# Substitutions in an antibody Fv directed at a metallo-endopeptidase domain protein

The target was a lysine-specific metallo-endopeptidase domain-containing protein from Phyllobacteriaceae.

Target sequence: MANTAIAGKNDAEWNPPVRFDHSYAGKLTVIYLPQKQVVTACAKLFSKYGVSATSSLVQRGCAAITGRTSCTVIVIDKTYALATPKAVLRHETGHCNGWAADHPN

Starting Fv, numbered sequentially along each chain: VH: EVQLVQSGAEVKKPGSSVKVSCKASGGTLNSPRFSWVRQAPGQGLEWMGGIFPFLGVANYAQKFQGRVTITADESTSTAYMELSSLRSEDTAVYYCAREDDDTGSLDIWGQGTLVTVSS VL: NFMLTQPHSVSESPGKTVTISCTRSSGSINRGVLYWYQQRPGSAPTTVIYRGSERPSGVPDRFSGSIDSSSNSASLTISGLKTEDEADYYCQSVDELSNIDVFGGGTKLTVL

A model of the two together, with the target as the first chain:
């Protein structure tokens, strides 16, 4: 995936707490999609894996634990609303690492 | 419990196309991804591409980009791989394989489909 | 993308131990998506190691896997070799940025 040259102004706002902010210890599957497709793709992912969505925040990406050591994330393929794909990937990887959907500190 | 059953062997001429099917028996396309892997006689395993069936999104190894199309039909639990512009070096056994939900390894494989390309 | 390099062949006597290496050419080796497969002649491959060192159910504990980050490599070790272990062995990993799977070239194990 092409790396963006521009960090988004709000990327730090997206970062998970330090305890979840690390590489995933299993198979991380990353699917980049145009933003217009992300919401529908996330709905399909959540439906397939029985994930109760937080309902309102999948405009940029989502994550679902797909198995005991497997996690799938969907990420925008271009910067959207000042969030870069890199920042979204880091955020969603946090969910793979146990960060709850309502983003507790 | 789930078995992957592939279509039968094919003999093809150079320049033609082949479409191999892979049906999940005893279950659904319940894996995050299905892959197609080929093996030429006496050679190693070569990943061709895969598909996320619930999204219909496929991706391909660079070597096959432009010649291979992978699709899935969830209603029939069947994945397909079509390889075009066949050459003699495309003679191989073509496997479909399902990723294990927990580990991501390719742990359920079809029986393989021999495609022979000869003039 | 990266390559996974394996020795072409290894051989060893029954009861002995063999180690098969798998070296990643670029980027850091990732234990989470490092797999080993066994393929006997005429058969589809079967998984013997996942996550670099874990065994699926039914795989004997004489099969073990390890990662050496300093050499950017993985190893499959088979102790107490049996004639039934004679097979081709492949490592496999994933380029997570592109979801492209990469197989090593394969290693033929001969048990003499």
């Amino acid at each position: 995936m092409a790396n963006t040259a521009i960090a988004g102004k709000n990327d730090a706002e997206w970062n998970p707490p330090v305890r979840f902010d690390h590489s995933y210890a299993g198979k991380l599957t990353v699917i980049y999609l145009p933003q217009k497709q992300v919401v529908t793709a996330c709905a399909k992912l959540f439906s397939k894996y029985g994930v109760s969505a937080t309902s309102s925040l999948v405009q940029r990406g989502c994550a679902a634990i797909t198995g005991r050591t497997s996690c799938t994330v969907i990420v925008i393929d271009k910067t959207y609303a000042l969030a870069t794909p890199k920042a979204v990937l880091r955020h969603e990887t946090g969910h793979c690492n146990g960060w709850a959907a309502d983003h507790p500190n | 419990e789930v078995q992957l059953v592939q279509s039968g062997a094919e003999v093809k001429k150079p320049g033609s196309s082949v479409k191999v099917s892979c049906k999940a028996s005893g279950g659904t396309l319940n894996s995050p991804r299905f892959s197609w892997v080929r093996q030429a006689p006496g050679q190693g395993l070569e990943w061709m591409g895969g598909i996320f069936p619930f999204l219909g999104v496929a991706n391909y190894a660079q070597k096959f980009q432009g010649r291979v199309t992978i699709t899935a039909d969830e209603s029939t639990s069947t994945a397909y791989m079509e390889l075009s512009s066949l050459r003699s070096e495309d003679t191989a056994v073509y496997y479909c394989a399902r990723e294990d939900d927990d580990t991501g390894s390719l742990d359920i494989w079809g029986q393989g489909t021999l495609v022979t390309v000869s003039s | 993308n990266f390559m996974l390099t394996q020795p072409h062949s290894v051989s060893e006597s029954p009861g002995k131990t063999v180690t098969i290496s798998c070296t990643r050419s670029s980027g850091s080796i990732n234990r989470g998506v490092l797999y080993w497969y066994q393929q006997r002649p005429g058969s589809a491959p079967t998984t013997v190691i996942y996550r670099g060192s874990e065994r699926p159910s039914g795989v004997p504990d004489r099969f073990s896997g390890s990662i050496d980050s300093s050499s950017n490599s993985a190893s499959l070790t088979i102790s107490g070799l049996k004639t039934e272990d004679e097979a081709d062995y492949y490592c496999q990993s994933v380029d997570e940025l592109s979801n492209i799977d990469v197989f090593g070239g394969g290693t033929k194990l001969t048990v003499l």

All structures and binding outcomes reported here were computed, and none was measured experimentally.

## CDR-L3 and the target strand around Val30

The binder with light-chain Glu96Ser was predicted to bind about as avidly as the starting design, which remained the baseline. In CDR-L3, Glu96 had only grazed target Gly26, Leu28 and Val30. The shorter serine settled against Leu28 and hydrogen-bonded to its backbone, while heavy-chain Asn30 gained a hydrogen bond to target Lys48. These additions brought no clear benefit.

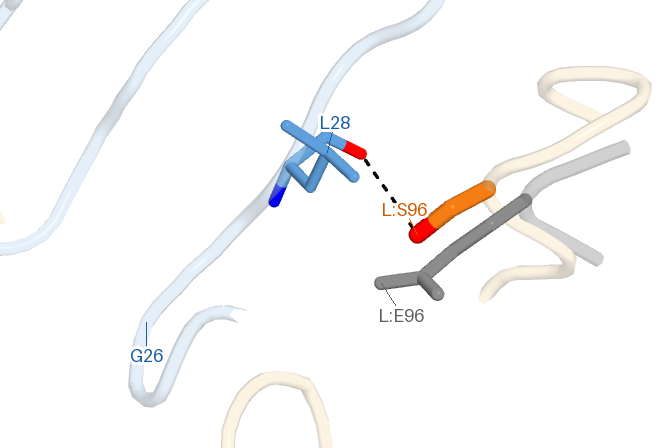
Light-chain Glu96Ser beside target Gly26 and Leu28, with the old side chain in gray, the new one in orange and target residues in blue. Throughout, dashed lines are the polar contacts of just the one model drawn; the discussion ignores those that don't recur across predictions.

The computed outcome of light-chain Glu96Phe + Asn99Leu was a much less stable complex than the baseline. Asn99 had hydrogen-bonded to the backbone of target Val30, which a leucine side chain cannot do, and phenylalanine added bulk near the same strand. The variant could not be placed reliably on the target, leaving the cause uncertain.

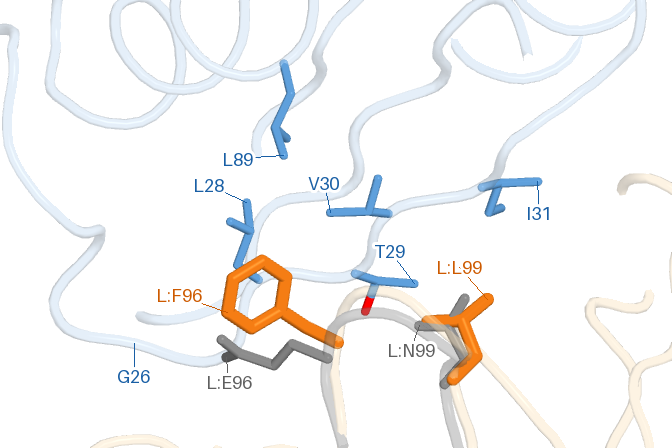
Light-chain Glu96Phe + Asn99Leu with target Gly26, Leu28, Thr29, Val30, Ile31 and Leu89.

## CDR-H2 and the loops around target Thr69

As for heavy-chain Phe52Arg + light-chain Arg51Ile, the binder was predicted to bind far worse. Heavy-chain Arg52 still lay against target Thr29 and Ile31, but placed a charge where an aromatic ring had been. Light-chain Ile51 kept contact with target Thr69 but lost the hydrogen bond to the Ala25 backbone, and light-chain Asn99 released target Val30. Either substitution could have been responsible.

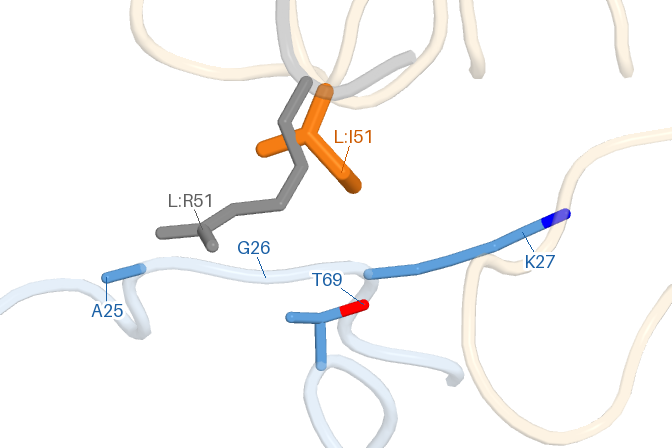
Light-chain Arg51Ile with target Ala25, Gly26, Lys27 and Thr69.

Heavy-chain Leu55Gly + Asp102Glu weakened predicted binding. Leu55 in CDR-H2 had rested against target Ile31, Ala41 and Lys44, whereas glycine scarcely reached Ala41. Glu102 in CDR-H3 gained a salt bridge to target Arg68 but gave up the backbone-to-backbone hydrogen bond with Thr69. The lost nonpolar packing, the altered backbone pairing or both may have outweighed the new charge pair.

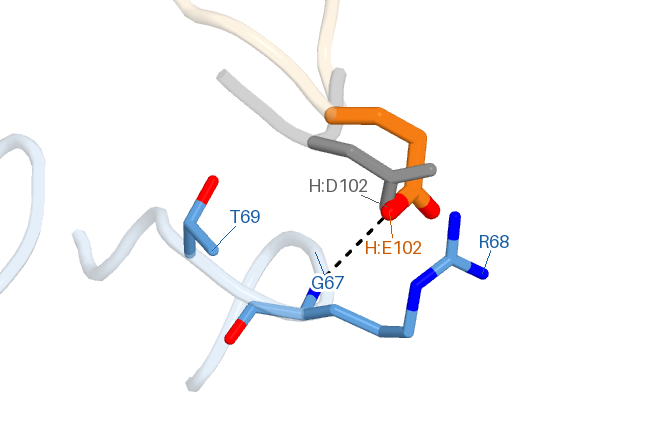
Heavy-chain Asp102Glu with target Gly67, Arg68 and Thr69.

## CDR-H1 and CDR-H3 at target Tyr49 and Arg68

In silico, heavy-chain Ser31Leu + Thr103Tyr raised affinity, and this variant became the baseline. Both original residues had made only marginal contact. Leu31 now leaned on target Tyr49 and hydrogen-bonded to it through its own backbone, while Tyr103 hydrogen-bonded to target Arg68 and covered Thr69. The larger side chains apparently reached surface that the small ones had left unused.

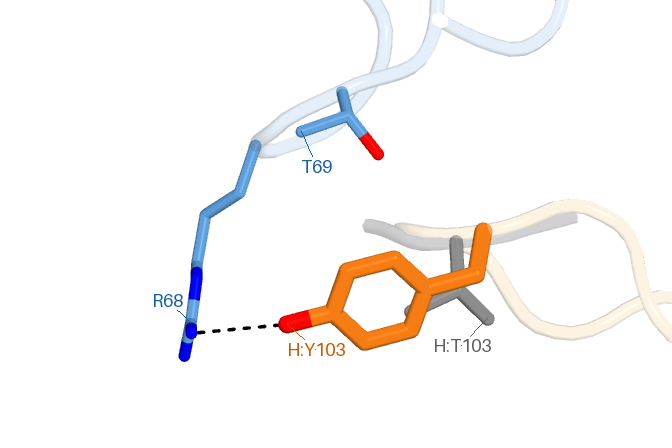
Heavy-chain Thr103Tyr with target Arg68 and Thr69.

For the heavy-chain Leu31Ser variant, the modelled interface bound about as well as the baseline. Restoring serine removed the contacts with target Tyr49 at no evident cost, suggesting that heavy-chain Tyr103 had supplied most of the preceding gain. The baseline kept Leu31.

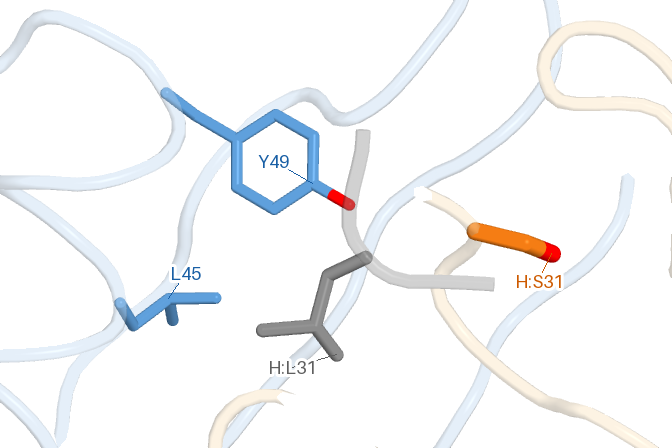
Heavy-chain Leu31Ser with target Leu45 and Tyr49.

## The loops surrounding target Lys27

The binder with heavy-chain Glu99Asp + light-chain Leu97Val was expected to bind far less avidly than the baseline. Glu99 had formed a salt bridge with target Lys27, and Leu97 had brushed target Tyr32 and Leu89. Both substitutions preserved chemistry but shortened the side chain. Aspartate may have fallen short of the lysine, although no dependable binding geometry emerged and neither change was tested alone.

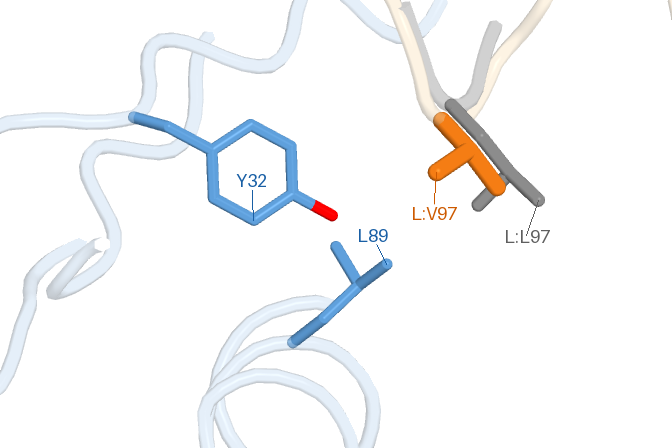
Light-chain Leu97Val with target Tyr32 and Leu89.

The predicted outcome of light-chain Gly32Tyr was a more stable complex, and the substitution was carried forward. Glycine in CDR-L1 had only skimmed target Ala25, Gly26 and Lys27. Tyrosine lay against Ala25 and Gly26, small residues that probably left room for a flat ring to approach the backbone. Elsewhere, light-chain Arg51 gained a hydrogen bond to target Thr69 as CDR-H3 lost some contact there, and heavy-chain Glu74 formed a salt bridge with target Lys48.

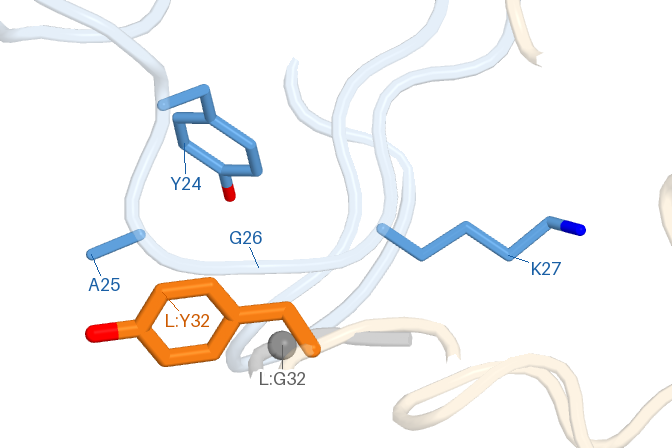
Light-chain Gly32Tyr with target Tyr24, Ala25, Gly26 and Lys27.

As for heavy-chain Gly104Arg, the binder ended up with far worse predicted binding. Gly104 had sat at the edge of target Lys27, whereas arginine made only glancing contact with target Val30. The Fv shifted, and heavy-chain Phe52 lost its hold on target Thr29. A long, positive side chain probably could not be accommodated so near the lysine.

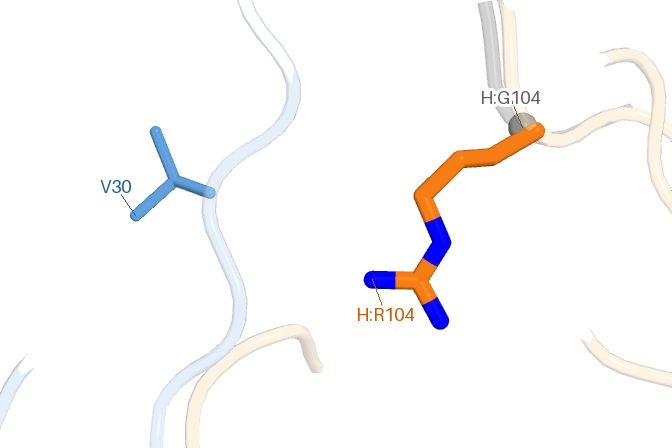
Heavy-chain Gly104Arg with target Val30, the old binder superposed on the new pose.

Heavy-chain Asp102Phe + light-chain Asn99Phe greatly weakened computed binding. Asp102 had hydrogen-bonded to the backbone of target Arg68, and Asn99 to that of target Val30. Phenylalanine side chains can form neither bond and need more room. This was a plausible explanation, but the modelled complex was too uncertain to show the new contacts.

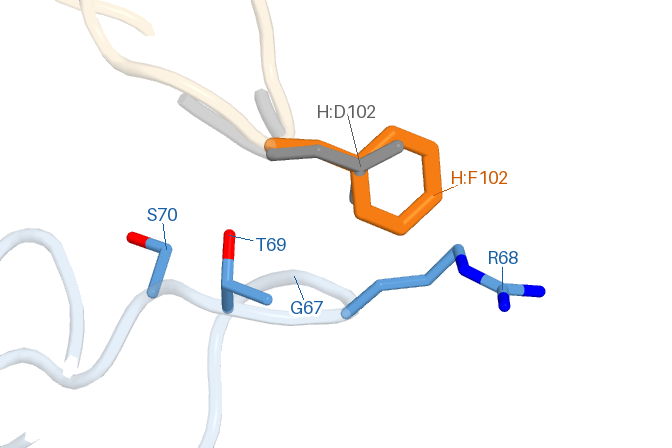
Heavy-chain Asp102Phe with target Gly67, Arg68, Thr69 and Ser70, the variant superposed on the earlier design's pose.

In silico, light-chain Tyr35Gln lowered affinity. Tyr35 had touched target Lys27 only lightly, and glutamine made no persistent contact. So small a change in direct contact did not explain the loss. The ring may instead have supported the binder loops around the lysine.

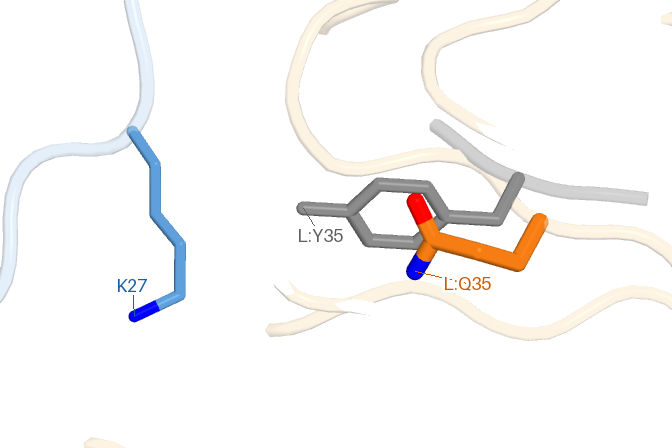
Light-chain Tyr35Gln with target Lys27.

For the heavy-chain Arg33Glu variant, the interface was predicted to bind far worse. Arg33 had placed a positive charge near target Lys27, but reversing it produced no salt bridge, as glutamate hardly reached the lysine. Light-chain Tyr32 also came away from target Ala25 and Gly26, and heavy-chain Glu74 from target Lys48. Arginine may have helped organize the site, perhaps by balancing the acidic CDR-H3.

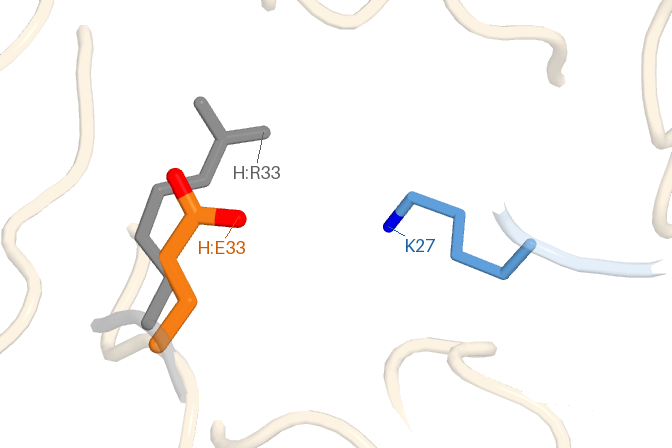
Heavy-chain Arg33Glu with target Lys27.

## CDR-H1 and the surface around target Thr29 and Thr66

The binder with heavy-chain Asn30Ile + light-chain Asn99Phe was predicted to bind less avidly than the baseline. Ile30 lost the asparagine's faint contact with target Lys48 and Tyr49. Phe99 exchanged the hydrogen bond to the target Val30 backbone for packing against Thr29. The penalty was milder than when Phe99 accompanied heavy-chain Asp102Phe, suggesting that replacing Asp102 had contributed to that earlier loss.

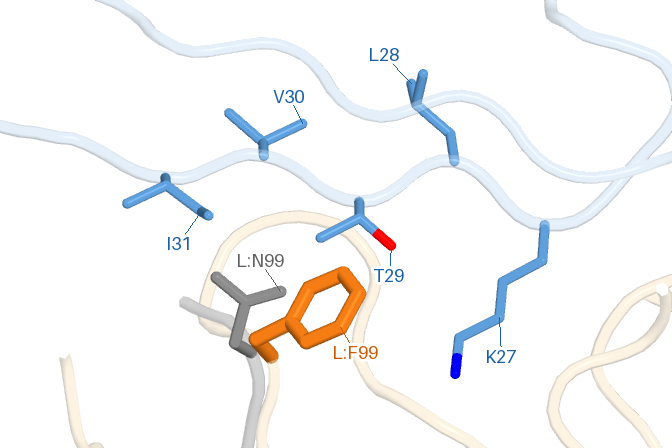
Light-chain Asn99Phe with the target strand from Lys27 to Ile31.

The modelled outcome of heavy-chain Pro32Leu + light-chain Glu96Ser was a more stable complex, which became the baseline. Pro32 had made no lasting contact, whereas Leu32 met target Thr66 and hydrogen-bonded through its backbone to target Tyr49. Nearby, heavy-chain Asn30 bonded to target Lys48, which lost its salt bridge with heavy-chain Glu74. Ser96 only grazed the target and had been neutral in the starting design, so removing the proline's backbone constraint and adding leucine seemed the likelier source of the gain.

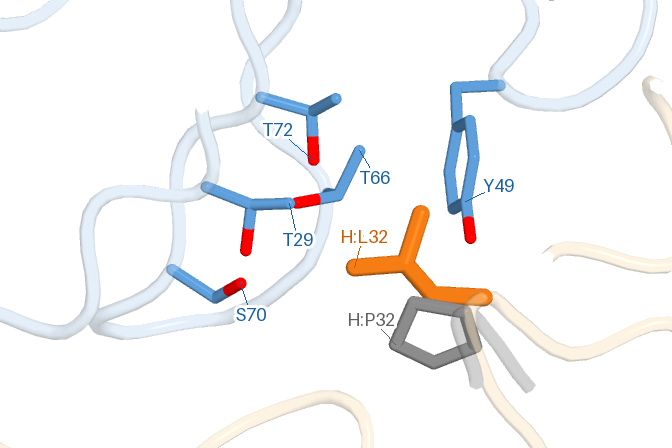
Heavy-chain Pro32Leu with target Thr29, Tyr49, Thr66, Ser70 and Thr72.

As for heavy-chain Phe52Glu + Asp101Tyr, the binder was expected to bind far worse. Glu52 largely withdrew from target Thr29 and Ile31, and heavy-chain Leu55 also left Ile31. Position 101 traded a backbone hydrogen bond to target Ser70 for contacts with Thr66 and Gly67, while heavy-chain Leu32 lost Thr66. Both variants with a charge at position 52 had now fared poorly, consistent with a nonpolar preference, though each carried another substitution.

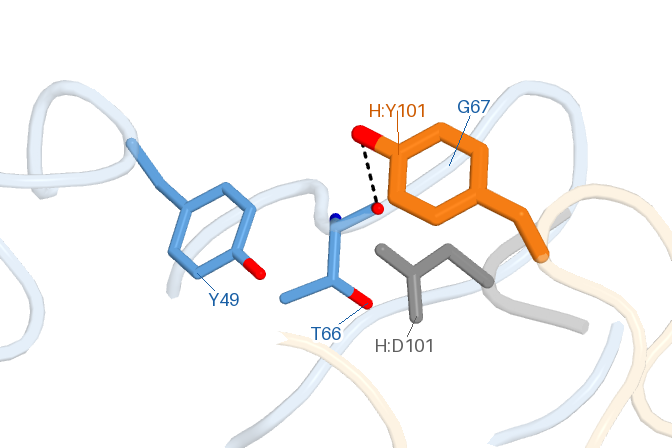
Heavy-chain Asp101Tyr with target Tyr49, Thr66 and Gly67.

## Along the target strand from Lys27 to Ile31

In silico, heavy-chain Tyr103Thr + light-chain Val33Thr left affinity about the same and was not adopted. Thr33 lay against target Lys27 as the similarly shaped valine had. Tyr103 by now only brushed target Lys27, Arg68 and Thr69, and threonine retained a faint contact with Lys27. The tyrosine's earlier benefit may have faded as the interface changed, or new hydrogen bonds from heavy-chain Asp101 and Asp102 may have compensated.

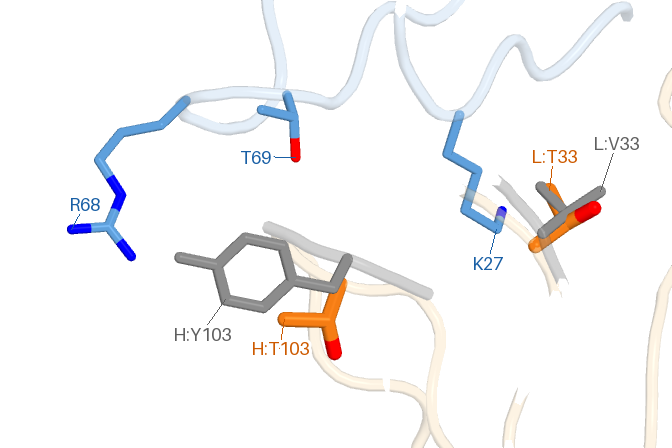
Heavy-chain Tyr103Thr + light-chain Val33Thr with target Lys27, Arg68 and Thr69.

Heavy-chain Leu55Glu + light-chain Tyr32Phe sharply weakened predicted binding, and no trustworthy arrangement of the complex emerged. Phenylalanine retained the ring that had covered target Ala25 and Gly26, whereas glutamate introduced a charge where leucine had met target Ile31, Ala41 and Lys44. Chemistry made Leu55Glu the stronger suspect, but a role for the lost tyrosine hydroxyl could not be excluded.

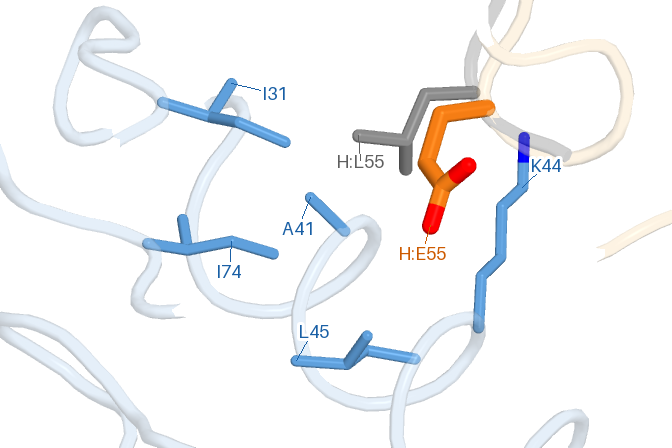
Heavy-chain Leu55Glu with target Ile31, Ala41, Lys44, Leu45 and Ile74, the variant superposed on the earlier design's pose.

For the heavy-chain Leu31Met + light-chain Asn99Leu variant, predicted binding was essentially unchanged, and the baseline was kept. Met31, like leucine, skirted target Lys48 and Tyr49. Leu99 replaced the hydrogen bond to the target Val30 backbone with packing against Thr29. That bond therefore appeared dispensable here, hinting that light-chain Glu96Phe had driven the loss when paired with Asn99Leu, although the background differed.

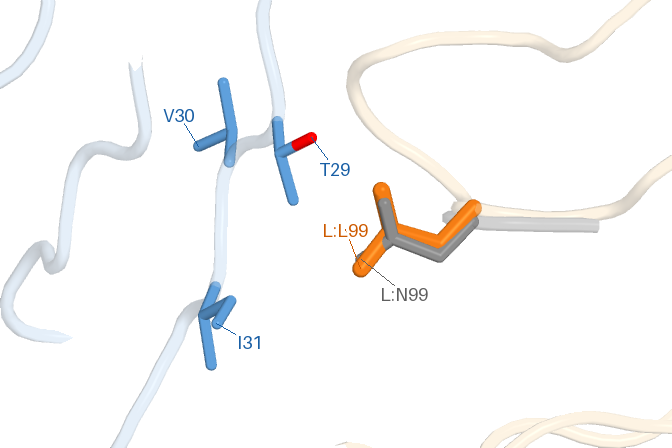
Light-chain Asn99Leu with target Thr29, Val30 and Ile31.

## The interface as a whole

The best design carried heavy-chain Ser31Leu + Pro32Leu + Thr103Tyr and light-chain Gly32Tyr + Glu96Ser. It was predicted to bind far better than the starting Fv, with a confidently modelled interface.

Final Fv: VH: EVQLVQSGAEVKKPGSSVKVSCKASGGTLNLLRFSWVRQAPGQGLEWMGGIFPFLGVANYAQKFQGRVTITADESTSTAYMELSSLRSEDTAVYYCAREDDDYGSLDIWGQGTLVTVSS VL: NFMLTQPHSVSESPGKTVTISCTRSSGSINRYVLYWYQQRPGSAPTTVIYRGSERPSGVPDRFSGSIDSSSNSASLTISGLKTEDEADYYCQSVDSLSNIDVFGGGTKLTVL

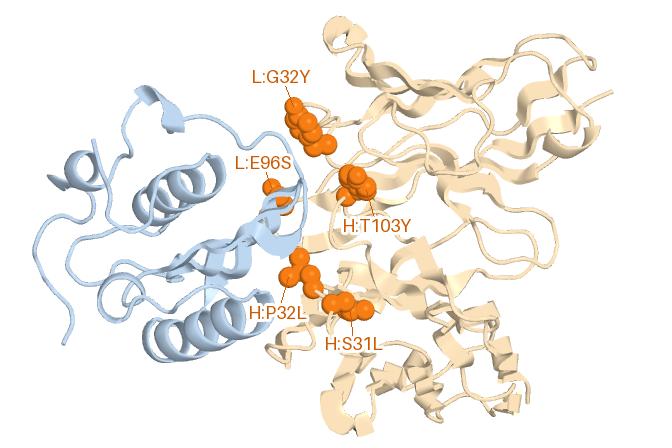
The whole final complex, with the target in pale blue, the binder in pale orange and side chains that differ from the start as orange spheres.

The predictions favored a nonpolar CDR-H2, with heavy-chain Phe52 and Leu55 around target Ile31, and Phe54, which was never varied, against the adjoining helix. In CDR-H3, they favored keeping Glu99 within salt-bridge reach of target Lys27 and Asp102 bonded to the target backbone at Arg68 and Thr69. Gains accompanied larger side chains at underused positions: an aromatic ring at light-chain 32 over target Ala25 and Gly26, probably leucine at heavy-chain 32 against target Thr66, and, at least initially, tyrosine at heavy-chain 103. Heavy-chain 31 was permissive, and light-chain 99 accepted asparagine or leucine in the final background.

The clearest substitutions to avoid were heavy-chain Gly104Arg and Arg33Glu and light-chain Tyr35Gln, all near target Lys27, each of which lowered predicted affinity alone. With less certainty, paired substitutions argued against charge at heavy-chain 52 or 55, shorter side chains at heavy-chain 55 or 99, and phenylalanine at heavy-chain 102 or light-chain 96 or 99.